# Designing a minibinder against a pyridoxamine 5'-phosphate oxidase N-terminal domain-containing protein

The surface in question belonged to a pyridoxamine 5'-phosphate oxidase N-terminal domain-containing protein. It ran across several strands and their neighbouring loops and helices, mixing charged side chains, nonpolar ones and exposed backbone.

The target sequence was: MSPGPMGDTGTNWSAFEAADPGLAAVVRERFGTYVHHALATLRADGSPRLSGIEADFRGGELWLGMMANSLKARDVRRDPRFSLLANPGEGTDMGGGDVRVSGRAVEIVDAEKVVWYVGESGAPVPLHLFRAELTEVVRTRVEGEEIVFQVWTPGHRTRVLRRGNDDSPPREDGVEGSADGS

The 63-residue binder began as: RPITFLSQFDFDDPDITIEDAEAQIEQLKQIMKDHGGEIDQDAYKALLKLGLKKLERLKEEEK

Here is the predicted structure of the unmutated complex.
């Protein structure tokens, strides 16, 4: 039996970008506005760790370069789950809201790939290099008097959820009533 | 603009060990040596001082 089609490559940055180019452009812009972002990883006991990190979009991937044997690198080697919050800046209109990306950090151990990455990015060495496989991208912003969430997950269209400034449940664009479904 | 990222160091993290701090201090020194013309040397020297103070505190706590 022939190997499966190219769709077996997982959900990397370029796959997300192809699925929702508009949201991807916003994510790039928010990560490009500041250099340092917040990375959440899991300690051995499951408690959260926050650390600073630079996110790098290069060659169709979202790269997470970590100092070799850093605590964040040890965390993701043990449990690859991460969440990454782009630096939100200041004020209520932070250039179109905030953005977070969640997924699994997949380590790149191929020495030639790491050398390529260091040469292209100038990242300091020694380096433990990871690429992101995405599980969720969320943009949160204020539009008028509503909070608007754009939520993307692999294999699904981006959902747009809106919450007013009262206690009413959020409503979803393109879905008539939350109890009604479709 | 230099891409070196100061927040990659764990000097303020409660989980850092003596071995980790020593390794990170050595990497910081190497960055300063290799990229001296590309980085803000005063900022990196200040970070190095903080790392060395953290290492000293960790060693004192082990007594």

Every structure here was predicted, and every verdict on binding was computed from those structures rather than measured. Each variant was compared with the parent sequence, meaning the best design up to that point. The starting design had no reliable placement on the target.

## Q24L and I31T

The first variant, Q24L with I31T, scored below the parent sequence. In the binder's first helix, one substitution added hydrophobic surface and the other reduced it. Neither design docked convincingly, so contacts could not explain the decline.

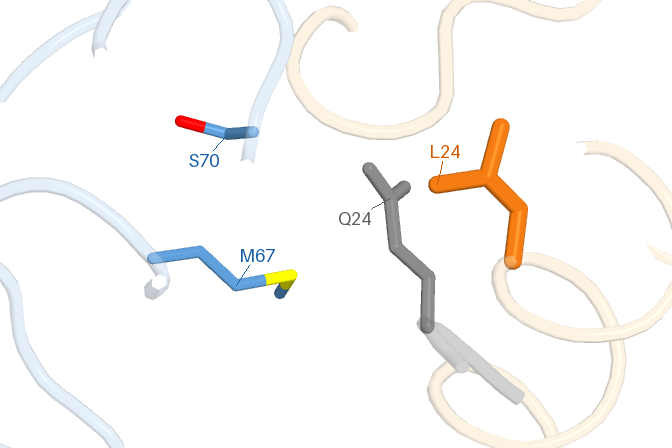
Q24L near target Met67 and Ser70, with the old side chain in gray, the new in orange and target residues in blue. Each close-up shows one of several predicted models, with close polar atoms joined by dashes; some don't hold up in repeat predictions, and the text doesn't count them.

## H35R

With H35R, predicted binding was essentially unchanged. Arginine gave the first helix a longer, positively charged side chain, but the binder's position remained uncertain, and the parent sequence was retained.

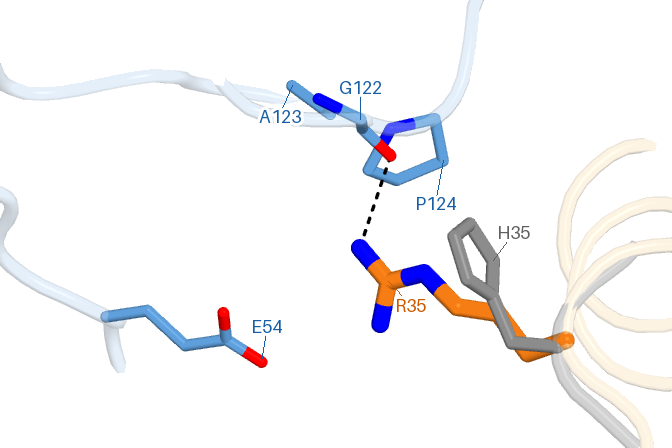
H35R beside target Glu54, Gly122, Ala123 and Pro124, with the old binder laid onto the new pose.

## I3T

I3T was predicted to be tolerated, with no real gain. This smaller, more polar residue in the binder's N-terminal loop still left no dependable pose, and it was not kept.

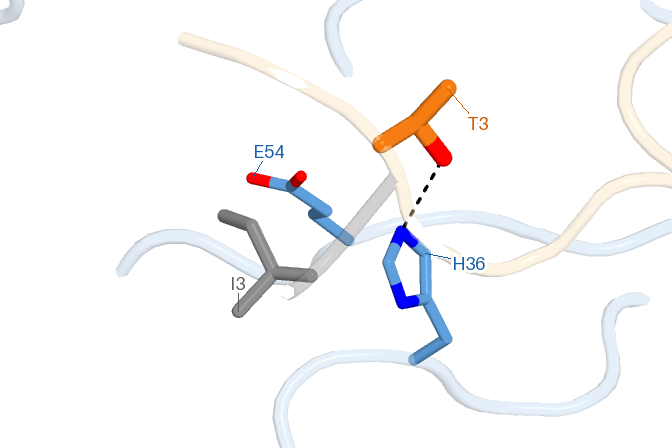
I3T near target His36 and Glu54, with the old binder laid onto the new pose.

## D13F

D13F reduced predicted binding. The binder's loop exchanged a negative charge for an aromatic ring, but with both designs poorly placed, no particular interaction could be blamed.

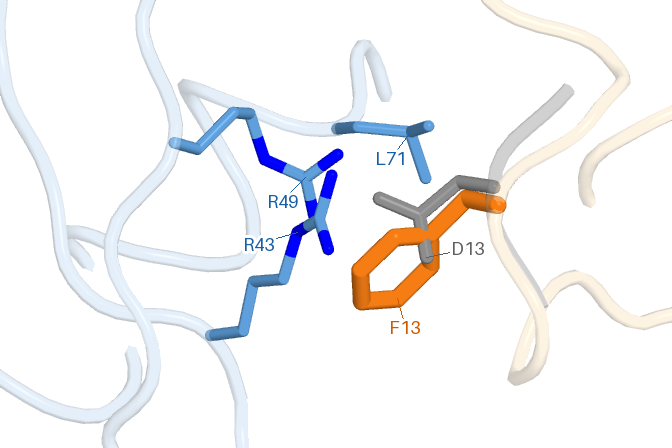
D13F near target Arg43, Arg49 and Leu71, with the old binder laid onto the new pose.

## F5N and I16S

Together, F5N and I16S were predicted to be damaging. Both made hydrophobic loop residues polar. Again there was no trustworthy interface to inspect, and the starting design remained the parent sequence.

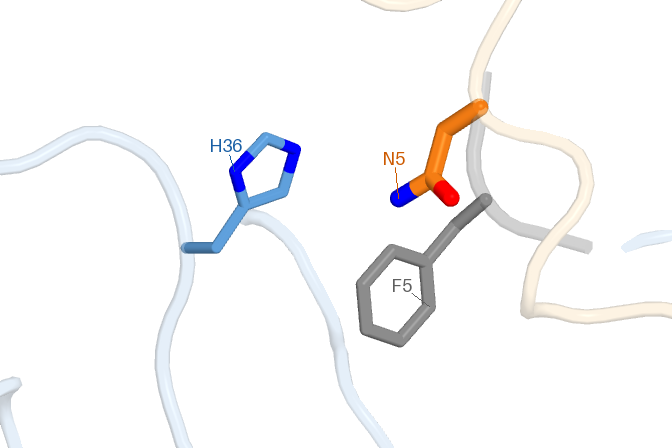
F5N near target His36.

## Q8L

Q8L improved predicted binding, and a credible pose emerged. The binder's new Leu8, in the N-terminal loop, rested against target His36, Gly52 and Ile53, while its backbone formed a hydrogen bond with target Lys72. Leucine can be buried without stranding a polar group, which probably suited this patch better than glutamine. This variant became the parent sequence.

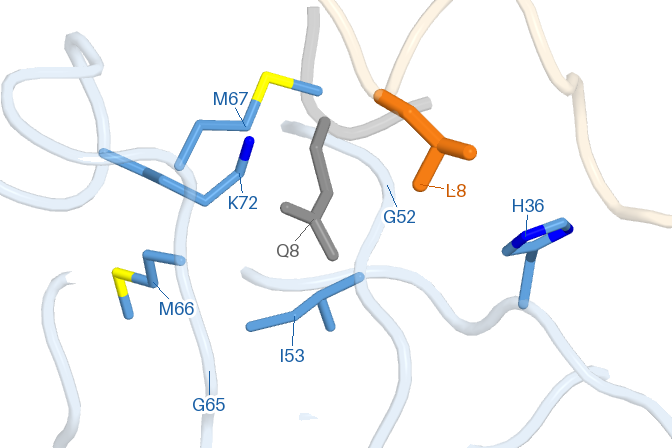
Q8L among target His36, Gly52, Ile53, Met67 and Lys72.

## I3T, D13E, D15N and Q27R

The combination of I3T, D13E, D15N and Q27R scored far below the parent sequence, and the pose became unreliable. Previously, binder Ile3 had touched target His36, His37, Ala38 and Asn87, and binder Gln27 had lain against target Met67. Binder Asp13 and Asp15 had each formed salt bridges with target Arg43 and Arg49 and contacted Leu71. Lengthening one acid and neutralizing the other may have upset that pairing, although the four substitutions could not be judged separately.

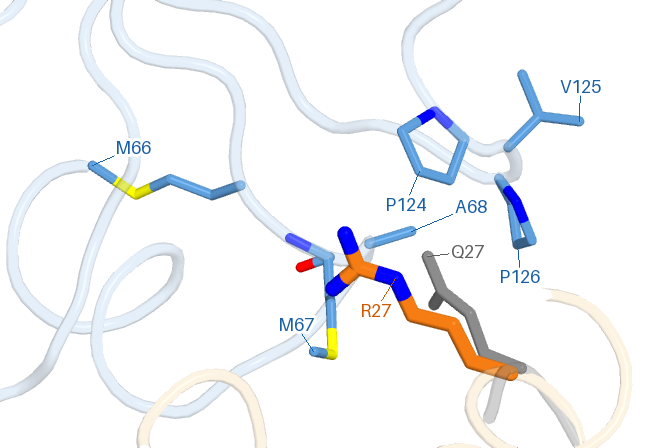
Q27R near target Met67, Ala68 and Pro126, with the variant laid onto the earlier design's pose.

## R1L

R1L was predicted to be advantageous and was carried forward. The binder's terminal Arg1 had only grazed target Tyr34, and Leu1 made no consistent contact. Binder Ser7 gained a contact with target Ser51, so the benefit may have been indirect, but the contacts offered no clear explanation.

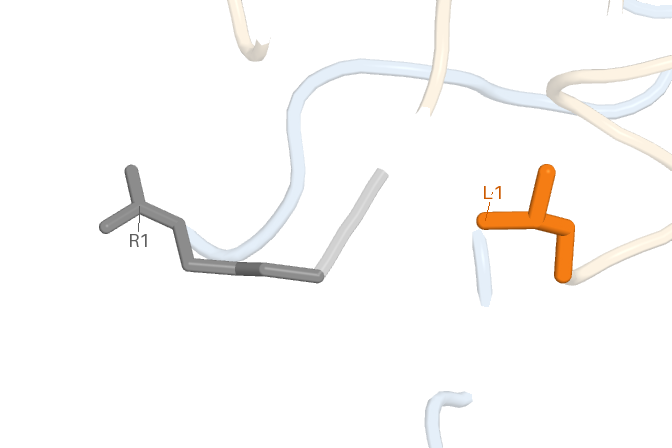
R1L, with the old binder laid onto the new pose and no target residue close enough to draw.

## D15Q

Predicted binding fell sharply with D15Q. In the binder's loop, Asp15 had paired with target Arg43 and Arg49 and leaned on Leu71, whereas Gln15 managed only a hydrogen bond to Arg49. A neutral amide cannot balance neighbouring arginines as a carboxylate can. This lone substitution suggested that the charge mattered, consistent with the earlier variant containing D15N.

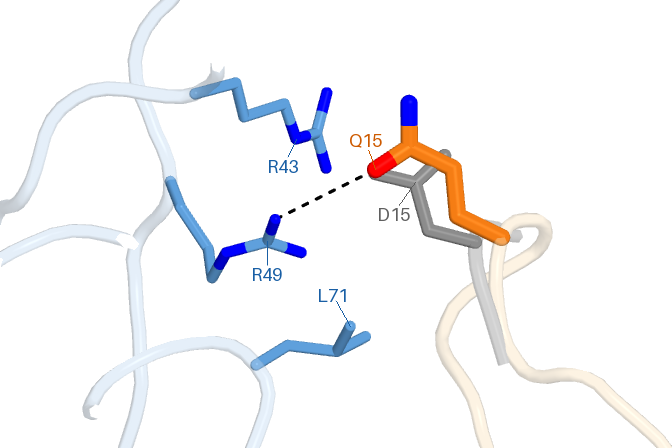
D15Q beside target Arg43, Arg49 and Leu71.

## F5N and D20P

F5N with D20P was predicted to be severely damaging. Binder Phe5 had lain against target His36, and binder Asp20, in the first helix, had formed a salt bridge with target Arg74. The variant could no longer be placed with confidence. Losing the ring, losing the charge or straining the helix with proline could each have contributed.

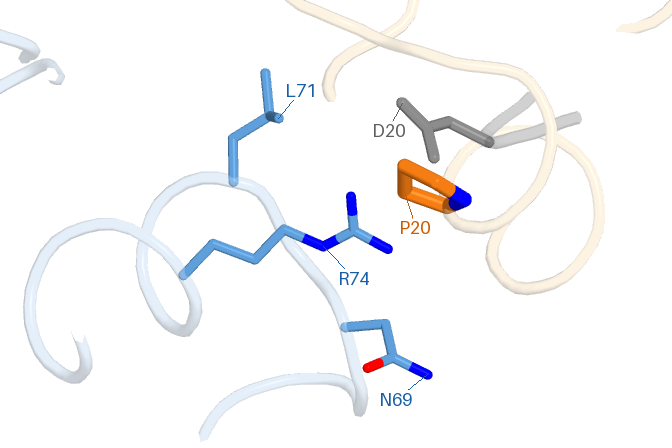
D20P near target Asn69, Leu71 and Arg74.

## I16F

I16F scored far below the parent sequence. The binder's loop residue Ile16 had merely brushed target Leu71, yet phenylalanine left no reliable pose. So light a contact hardly explained the loss; perhaps the larger ring disturbed the loop carrying Asp13 and Asp15.

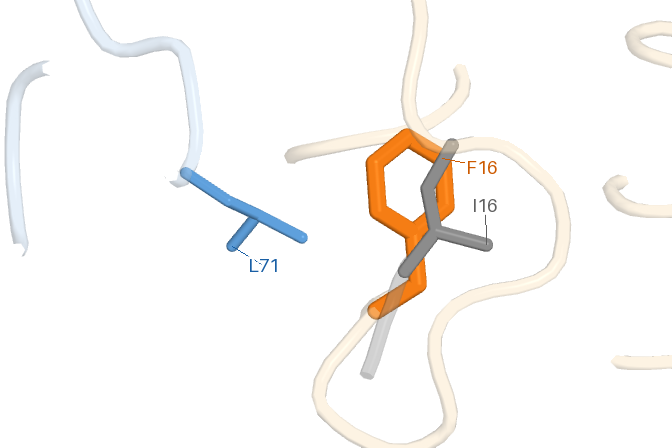
I16F beside target Leu71.

## T4D, S7F, H35Y and K54R

Predicted binding was reduced by T4D, S7F, H35Y and K54R together. Binder Thr4 had touched target His36 and His37, while Asp4 reached only His36. Binder Ser7 had made hydrogen bonds with target Gly52 and Lys72, of which Phe7 kept only the backbone pairing with Gly52.

Binder Tyr35, like the histidine before it, only skimmed the target loop around Gly122, and position 54 in the binder's second helix had no steady contact either way. Binder Leu8 also lost target Ile53, and binder Gln27 lost target Pro126. This general thinning of the interface plausibly accounted for the decline.

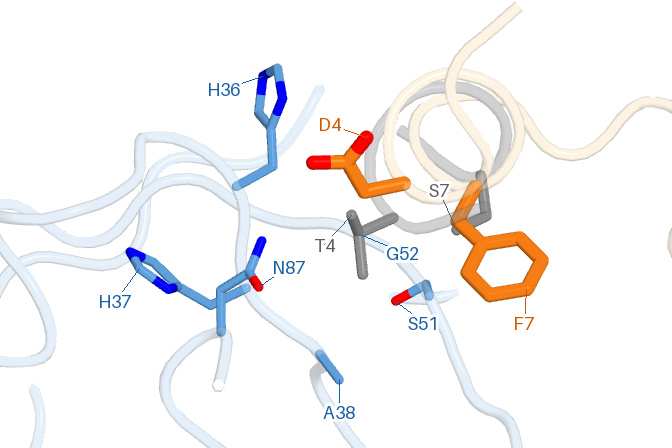
T4D and S7F near target His36, His37, Ser51 and Gly52.

## S7L, F9P, I31V and H35R

The variant carrying S7L, F9P, I31V and H35R scored above the parent sequence and replaced it. The pose shifted. Binder position 7 left target Ser51 and Gly52, and its leucine settled against Gly65, Met66, Met67, Pro124 and Leu127, a nonpolar patch well matched to an aliphatic side chain. Binder Pro9 and Val31 preserved their predecessors' contacts with target Met67 and Pro124, respectively.

Where binder His35 had made only glancing contact, Arg35 formed hydrogen bonds to the backbone of target Gly122 and Ala123. Binder Phe5 gained target Ser121, Ala123 and Pro124. The new contacts apparently outweighed the losses, including binder Asp13's salt bridge with target Arg43. No single substitution could take the credit, and H35R alone had made little difference in the undocked starting design.

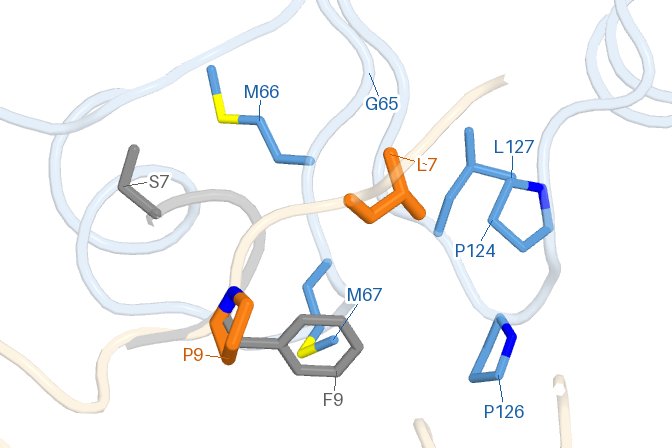
S7L and F9P near target Met66, Met67, Pro124 and Leu127, with the old binder laid onto the new pose.

## L6I and A23D

L6I and A23D improved predicted binding, and both entered the parent sequence. In the binder's loop, Ile6 kept the backbone hydrogen bond that Leu6 had made with target Glu54. In the first helix, Asp23 lightly touched target Ala68 and Asn69, where alanine had made no steady contact. These small differences left the cause of the gain unclear.

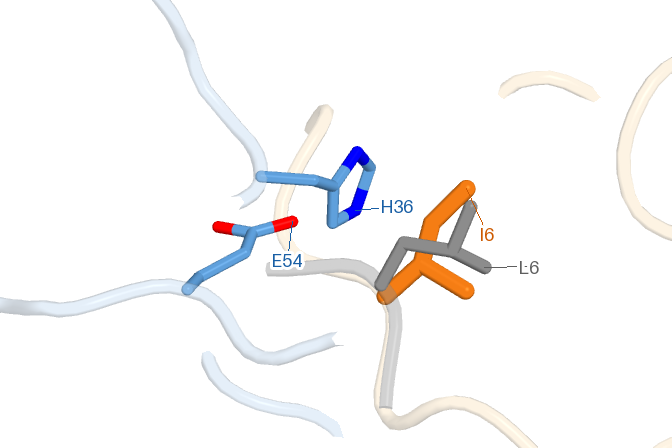
L6I near target His36 and Glu54.

## I6L, L7S, D23A and R35S

The set I6L, L7S, D23A and R35S greatly reduced predicted binding. The pose moved, and binder Leu6 took over much of the patch Leu7 had occupied. Binder Ser7 instead met target Ile53, Lys72 and the backbone of Met67. Binder Ala23 and Ser35 made no stable contacts, so Arg35's hydrogen bonds were gone.

Binder Phe5 also lost its packing against target Glu54, Tyr117 and Ser121. New backbone hydrogen bonds and the restored salt bridge between binder Asp13 and target Arg43 did not compensate. Filling the nonpolar patch was apparently insufficient once the surrounding contacts had changed.

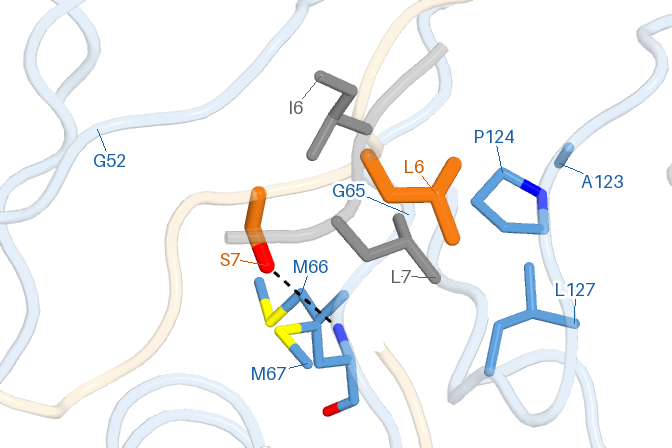
L7S and I6L near target Gly52, Met67, Pro124 and Leu127.

## The resulting design and the target's preferences

The best design came from the L6I and A23D variant, and also carried R1L, S7L, Q8L, F9P, I31V and H35R. It scored far above the start, with a confidently predicted interface.

Its sequence was: LPITFILLPDFDDPDITIEDAEDQIEQLKQVMKDRGGEIDQDAYKALLKLGLKKLERLKEEEK

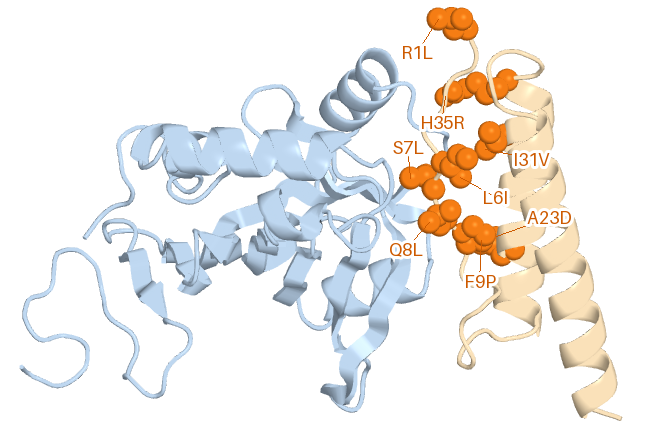
The final complex, with the target in pale blue, the binder in pale orange and side chains that differ from the start as orange spheres.

The predictions favored a hydrophobic N-terminal loop on the binder: Phe5 against target Tyr117 and the Ser121 to Pro124 stretch, Leu7 against Met66, Met67 and Leu127, and Leu8 against His36 and Gly52. Of these, only Leu8's benefit was shown in isolation. Binder Pro9, Gln24, Gln27 and Leu28 surrounded target Met67, and binder Val31 covered target Pro124.

Around that core, the models favored acids at binder positions 13, 15 and 20, facing target Arg43, Arg49 and Arg74, and a long hydrogen-bond donor at binder position 35 to reach the backbone of target Gly122 and Ala123. They argued most directly against neutralizing binder Asp15 or putting a bulky ring at position 16. More tentatively, since these came with other substitutions, they discouraged small polar residues at binder positions 5 and 7 and proline at position 20.